An exposed strand edge beside a hydrophobic patch poses a double chemical problem: a binder has to pair with backbone groups that would otherwise hydrogen-bond to water, while covering nonpolar side chains that lie among charged ones. The target here, a LexA family protein from Microbulbifer, presented such a site.

Target sequence: MSASVRLFRRRADPGIAPDSIHRWIIQRPHSTYLVRAEGRSMQGLGIHHGSLLVVDRGADLRDKDIVIAGCSDGFLVKQYREAPQRLVSAHPEYPDIVLSRAPEFDLDGVVIASLTKYRSPT

The starting design, a 78-residue minibinder: EPEYYRLPFKLGDEEFSIVTPSKENARLAFTLALLEYPTDDKEEVKKAGEELKKQFKENGFDVDDFDLDEFLDYMFNN

The two are predicted to dock like this:
């Protein structure tokens, strides 16, 4: 199946996240949230459909980081690249999004961990 | 120097991996693993957590000071 960019659904918003869970997961609980990945565009980086992603909105952005990018249609998982600043998928069918030419996109946070379950009940 | 560390692990019949840019995220990774293995049997989760601490330690992820009893109280009483 070809990889595609898909709308992520947030599992938790930092303003709505259960306060008690912050103690167990997060050094920066006010800037970190969980989402589920939908689609397969980032499989080459270990992010599969259904992977649980931990996103830190306060992390320093670095070349090759996996990021959550927001737009009017929702959120996307992309790789951030510098020179020029752009959002790249792991799938060649999807063009890079050069950020200077795409003001509708905003970087929401850096994916600092993902959990993938490989063996699911059928 | 790797961009990401990958830690495969098992809980029961299920296989998982955690991917993270830093082993300093050990507490985070450990908590995520336990949250993805919920049962209605508190003792089963406790045993899984103890085994998971061993798997994490073997791979350089330090969670020795994670308080499993406190986490389980959170998990099963909230």
């Amino acid at each position: 199946m070809s990889a595609s960019v898909r709308l992520f659904r947030r599992r938790a918003d930092p303003g709505i996240a259960p306060d008690s869970i912050h103690r167990w997961i997060i050094q920066r609980p006010h800037s970190t949230y969980l989402v589920r990945a939908e689609g397969r565009s980032m499989q080459g980086l270990g992010i599969h459909h259904g992977s649980l992603l931990v996103v830190d909105r306060g992390a320093d952005l670095r070349d090759k980081d996996i990021v959550i990018a927001g737009c009017s249609d929702g959120f996307l998982v992309k790789q951030y690249r510098e020179a020029p600043q752009r959002l790249v998928s792991a799938h060649p069918e999807y063009p890079d999004i050069v950020l200077s030419r795409a003001p509708e996109f905003d970087l929401d946070g850096v994916v600092i961990a993902s959990l993938t379950k490989y063996r699911s009940p059928t | 120097e790797p961009e990401y560390y990958r830690l495969p692990f098992k809980l029961g019949d299920e296989e998982f991996s955690i991917v993270t840019p830093s082993k300093e995220n050990a507490r985070l990774a450990f908590t995520l693993a336990l949250l993805e293995y919920p049962t209605d049997d508190k003792e089963e989760v406790k045993k899984a957590g103890e085994e998971l601490k061993k798997q994490f330690k073997e791979n350089g992820f330090d969670v020795d000071d994670f308080d499993l009893d406190e986490f389980l109280d959170y998990m099963f009483n909230n």

Every structure and binding outcome described here came from computational prediction, and none was measured.

At the start, the binder's second strand ran along the target strand spanning Ile112 to Tyr118, joined to it by backbone hydrogen bonds. The binder's first helix laid Leu28 and Leu32 over a patch that included target Ile25, Leu52 and Val54, and several binder side chains gathered around target Trp24. This was the first working design, meaning the best so far, from which each new design was made and against which it was judged.

The swap p.Glu15Leu had a positive predicted effect on binding. On the binder's second strand, glutamate had met target Tyr118 through a backbone hydrogen bond. Leucine kept that bond and also rested against the tyrosine, probably offering the ring a better nonpolar partner. The swap was kept.

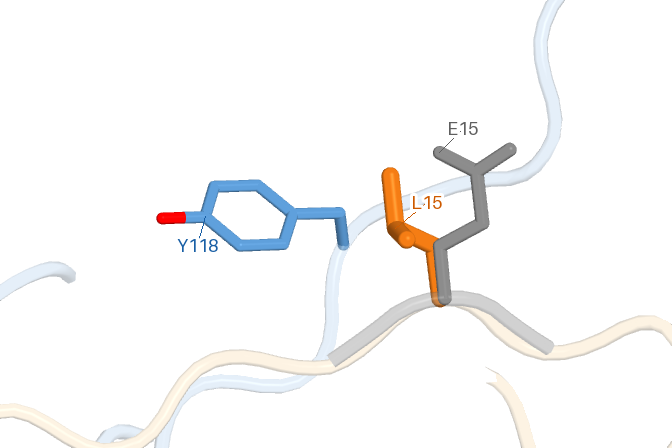
The p.Glu15Leu swap beside target Tyr118, with the old side chain gray, the new one orange and target residues blue. These views use one predicted model apiece and draw its polar contacts as dashes; the discussion ignores those that don't recur across predictions.

Computed binding went up with p.Val19Met and p.Leu35Glu together. Methionine preserved the strand's backbone bond to target Ser114 and, being longer than valine, reached target Leu45 and Gly46. In the first helix, Leu35 had only grazed the target, whereas glutamate formed a salt bridge with target Arg10 and touched target Ile16. Either swap could have supplied the gain, and both entered the working design.

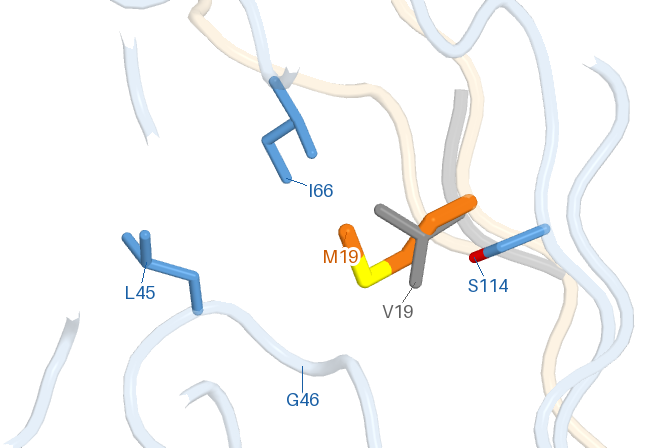
The p.Val19Met swap among target Leu45, Gly46, Ile66 and Ser114.

Combining p.Ile18Glu with p.Tyr74Phe was computed to be highly unfavorable. Binder Ile18 had lain against target Leu115, and Tyr74, in the third helix, had hydrogen-bonded to target Ser20. The new design could not be placed reliably, so its contacts were unknown. A charge beside a leucine and a missing hydroxyl were both plausible costs, and neither swap was kept.

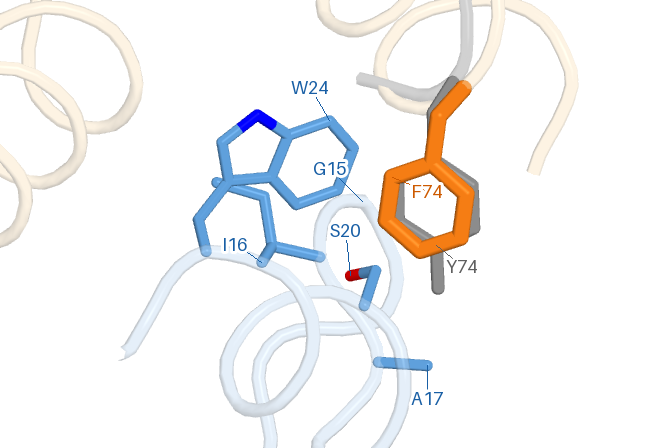
The p.Tyr74Phe swap overlaid on the earlier pose, near target Ile16, Ser20 and Trp24.

With p.Met19Ala and p.Leu32Gln, the modelled interaction got much weaker. Alanine retained the backbone bond but fell short of target Leu45 and Gly46, while glutamine put a polar side chain against target Leu52. The binder also shifted, losing some contacts with target Trp24. Poorer nonpolar coverage at either position may have been responsible, and the pair was dropped.

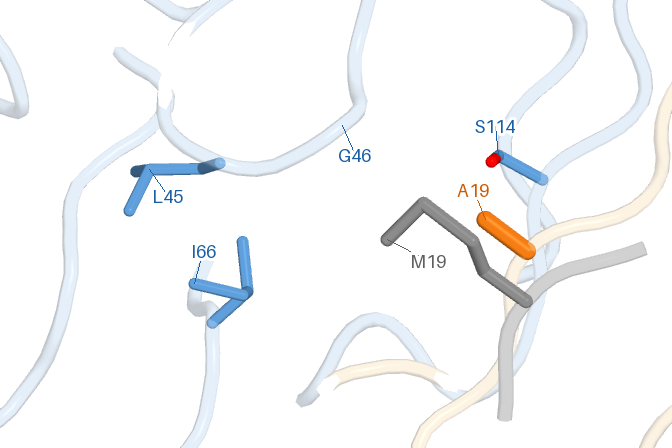
The p.Met19Ala swap with target Leu45, Gly46, Ile66 and Ser114.

The design carrying p.Leu32Asn and p.Phe71His was predicted to diminish binding sharply and was discarded. Binder Leu32 had covered target Leu52, and Phe71, in the third helix, had leaned on target Trp24. No trustworthy arrangement emerged afterward. Both swaps made hydrophobic contact residues more polar, a likely liability, though their shares could not be separated.

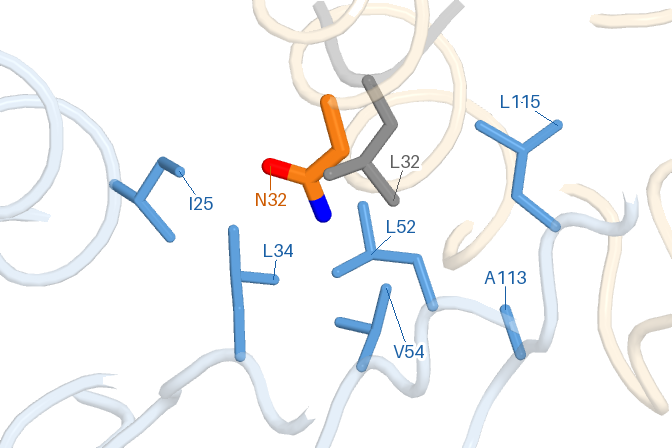
The p.Leu32Asn swap facing target Leu34, Leu52, Val54 and Leu115.

On its own, p.Met19Gln left computed binding about level. Glutamine still reached target Gly46 and traded methionine's nonpolar contact with target Leu45 for a hydrogen bond to that residue's backbone. This suggested that a long side chain could serve here even with a polar tip. Methionine stayed.

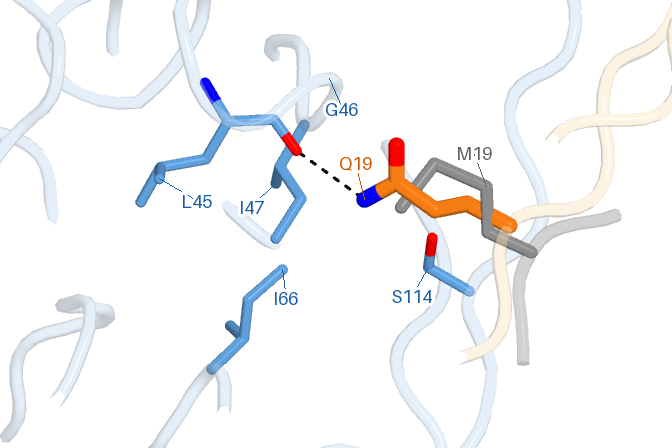
The p.Met19Gln swap near target Leu45, Gly46, Ile47 and Ser114.

The predicted effect of p.Glu3Pro with p.Ser17Arg was strongly negative. Proline gave up the contact that Glu3, in the binder's opening loop, had made with target Lys64. Arginine kept the strand pairing and added a hydrogen bond to target Tyr118, while binder Phe71 moved from target Trp24 to Ile25. These modest changes did not readily explain so large a drop. Both swaps were set aside.

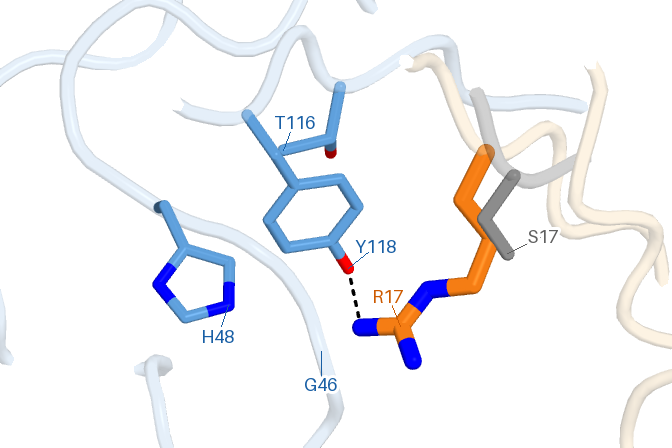
The p.Ser17Arg swap alongside target His48, Thr116 and Tyr118.

The swap p.Phe66Ser was computed to be roughly neutral and was not adopted. This loop phenylalanine had touched target Trp24, whereas serine made no lasting contact, and binder Thr31 and Phe71 also lost touch with the tryptophan. Those particular contacts apparently contributed little.

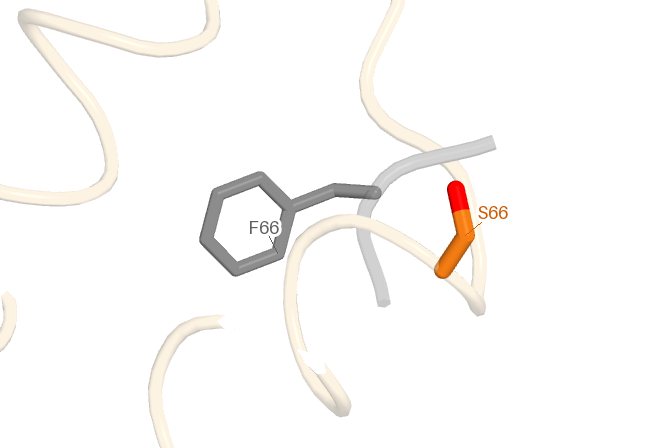
The p.Phe66Ser swap, with the old binder overlaid on the new pose and no target residue close enough to draw.

Together, p.Ile18Leu and p.Thr31Ala were predicted to boost binding. Curiously, both reduced direct contact: Ile18 had rested on target Leu115, but leucine only brushed target Ala113 and Ser114, and alanine lost the first-helix threonine's contact with target Trp24. Binder Leu32, however, gained target Leu34. The helix may have settled better, although the contacts left the cause uncertain. Both swaps joined the working design.

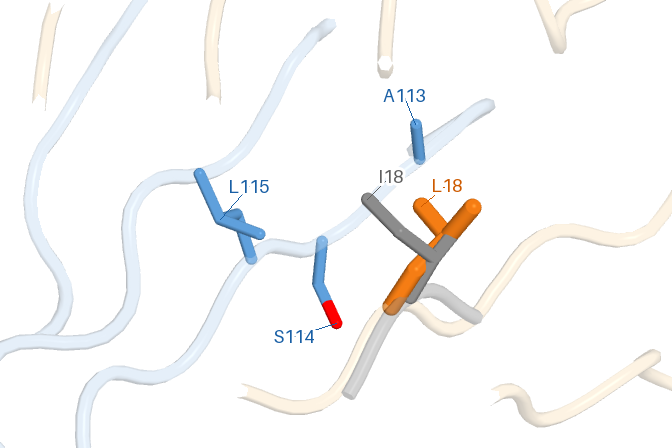
The p.Ile18Leu swap opposite target Ala113, Ser114 and Leu115.

Introducing p.Tyr74Asp made no appreciable difference to predicted binding. By now the binder's tyrosine only skimmed target Ser20 and Ile21, so there was perhaps little to lose. Aspartate formed a salt bridge with target Arg23 without a net benefit, and tyrosine remained.

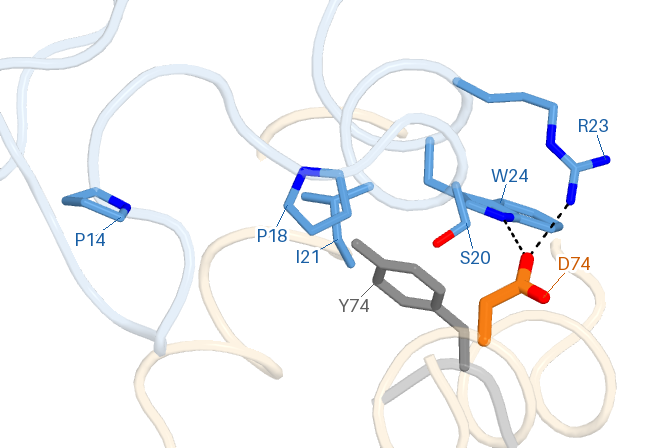
The p.Tyr74Asp swap near target Ser20, Ile21, Arg23 and Trp24.

The modelled interaction got stronger with p.Pro21Lys. In the loop after the binder's second strand, proline had simply rested against target Ile112. Lysine kept that contact, reached target Val110, formed a salt bridge with target Asp65 and made a backbone hydrogen bond with target Ile112. Proline lacks an amide hydrogen, so replacing it plausibly extended the strand pairing as well as supplying a complementary charge. Lysine was carried forward.

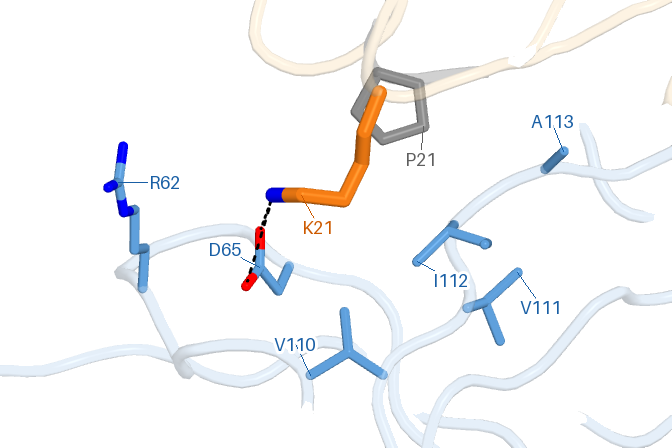
The p.Pro21Lys swap beside target Asp65, Val110 and Ile112.

When p.Tyr74Asp was tried on this updated working design, computed binding went down. Aspartate again paired with target Arg23, but the tyrosine it replaced had since settled against target Pro18 and Ile21. The same swap probably cost more because the ring now had more to contribute. Tyrosine was retained.

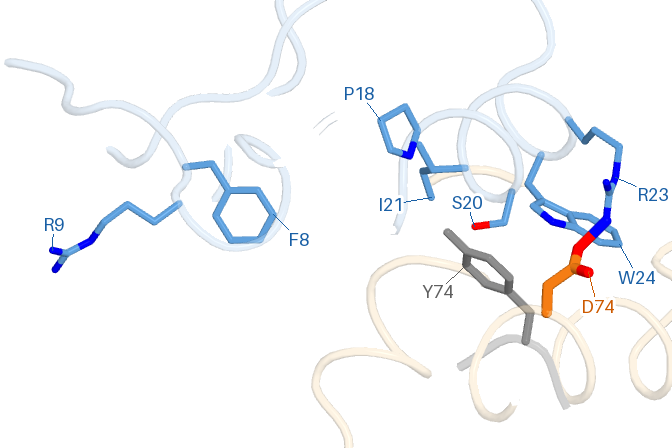
The p.Tyr74Asp swap with target Pro18, Ile21 and Arg23.

Pairing p.Arg27Ala with p.Met75Tyr had a negative predicted effect. Arg27, in the binder's first helix, had lain along target Trp24 and hydrogen-bonded to its backbone, whereas alanine scarcely reached it. In the third helix, tyrosine bonded to target Arg11, where methionine had lacked a regular partner. Losing the arginine may have outweighed that gain, but neither swap was tested alone, and neither was kept.

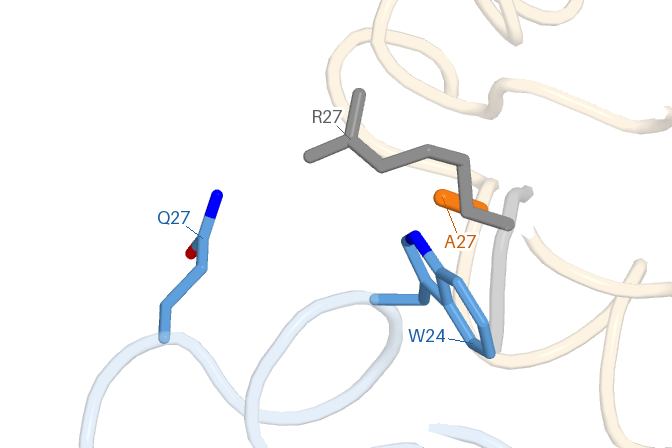
The p.Arg27Ala swap next to target Trp24 and Gln27.

Computed binding held steady with p.Pro38Gly. Neither residue engaged the target consistently from this binder loop, and glycine's extra flexibility seemed to matter little. Proline stayed.

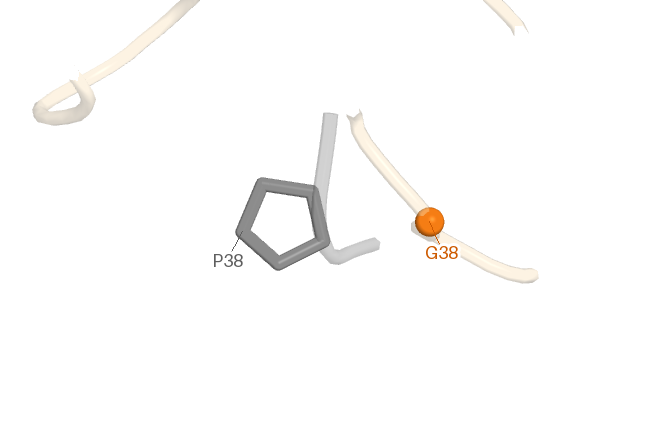
The p.Pro38Gly swap, with no target residue near enough to show.

The swaps p.Glu1Ser and p.Asp64Ser left the modelled interaction essentially unchanged and were not retained. Each removed a negative charge from a binder loop position that had no persistent target contact before or after.

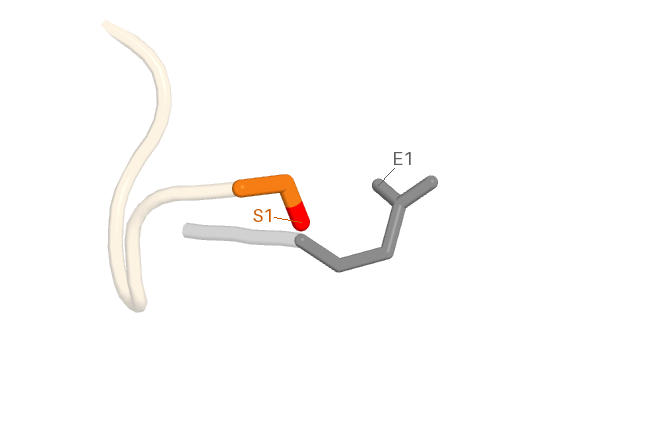
The p.Glu1Ser swap, with no target residue in drawing range.

For p.Asn78Gln, the predicted effect was negligible. Lengthening the amide side chain at the binder's C-terminus left it, as before, without a stable target partner, and the working design stood.

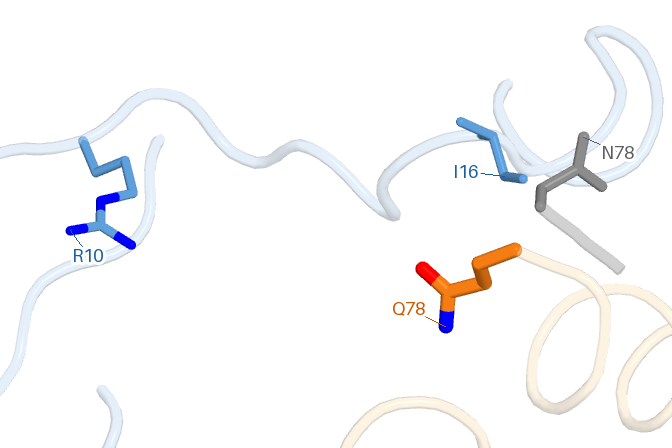
The p.Asn78Gln swap with target Arg10 and Ile16.

The combination of p.Tyr4Leu and p.Asn77Leu was computed to be unfavorable. From the binder's opening loop, Tyr4 had nestled against target Ile66 and hydrogen-bonded to the backbones of target Ile66 and Val111. Leucine did none of this. Binder position 77 was disengaged either way, making the tyrosine's loss the likelier, though unproven, cause. The pair was rejected.

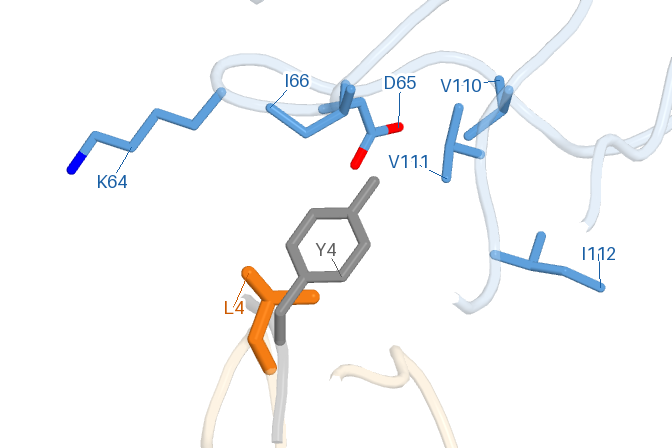
The p.Tyr4Leu swap near target Lys64, Ile66 and Val111.

Predicted binding hardly moved with p.Asp67Asn. Charged or neutral, this binder loop residue only grazed target Trp24, and aspartate was left in place.

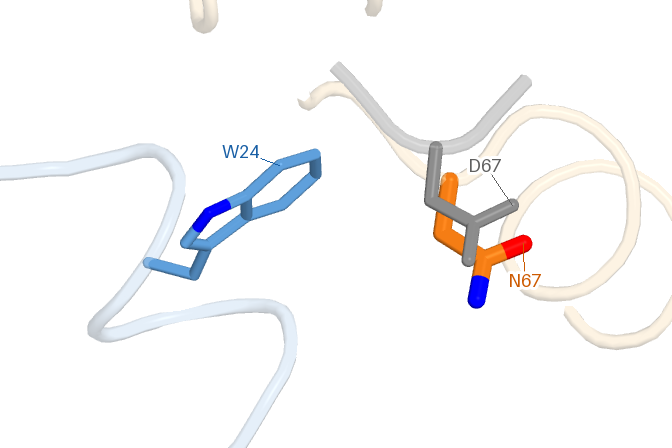
The p.Asp67Asn swap beside target Trp24.

The best design overall carried p.Glu15Leu, p.Ile18Leu, p.Val19Met, p.Pro21Lys, p.Thr31Ala and p.Leu35Glu. Its predicted binding was far better than that of the starting design, and its interface was modelled with confidence.

Final sequence: EPEYYRLPFKLGDELFSLMTKSKENARLAFALALEEYPTDDKEEVKKAGEELKKQFKENGFDVDDFDLDEFLDYMFNN

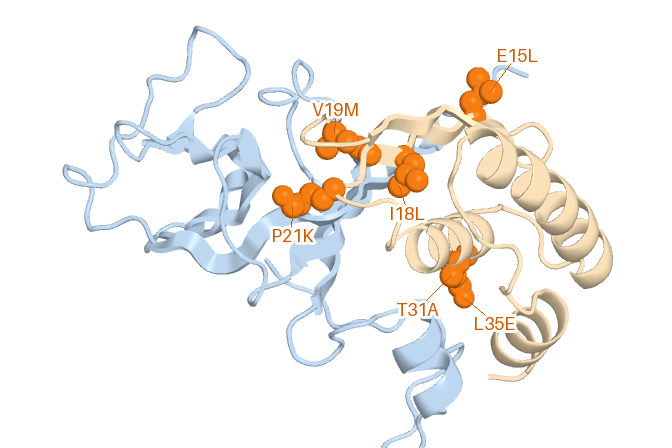
The whole final complex, with the target pale blue, the binder pale orange and side chains that differ from the start as orange spheres.

The predictions favored a binder that paired its backbone with the target strand from Ile112 to Tyr118 and reinforced that pairing with side chains. On the binder, this meant leucine at position 15 against target Tyr118, a long residue such as methionine or glutamine at 19 near target Gly46, and lysine at 21 beside target Asp65. The favored design also held Leu28 and Leu32 over the hydrophobic patch, Tyr4 against target Ile66, Arg27 along target Trp24, and Tyr74 against target Pro18 and Ile21. Binder Leu18, Ala31 and Glu35 were supported only as members of pairs.

The predictions argued against an acid at binder position 18, polar residues at 32, alanine at 19 or 27, loss of Tyr4, and proline at 3 combined with arginine at 17, although all of those warnings came from double swaps. Changes confined to loop positions with little target contact brought no predicted gain, and neither did trading the ring at 74 for a salt bridge.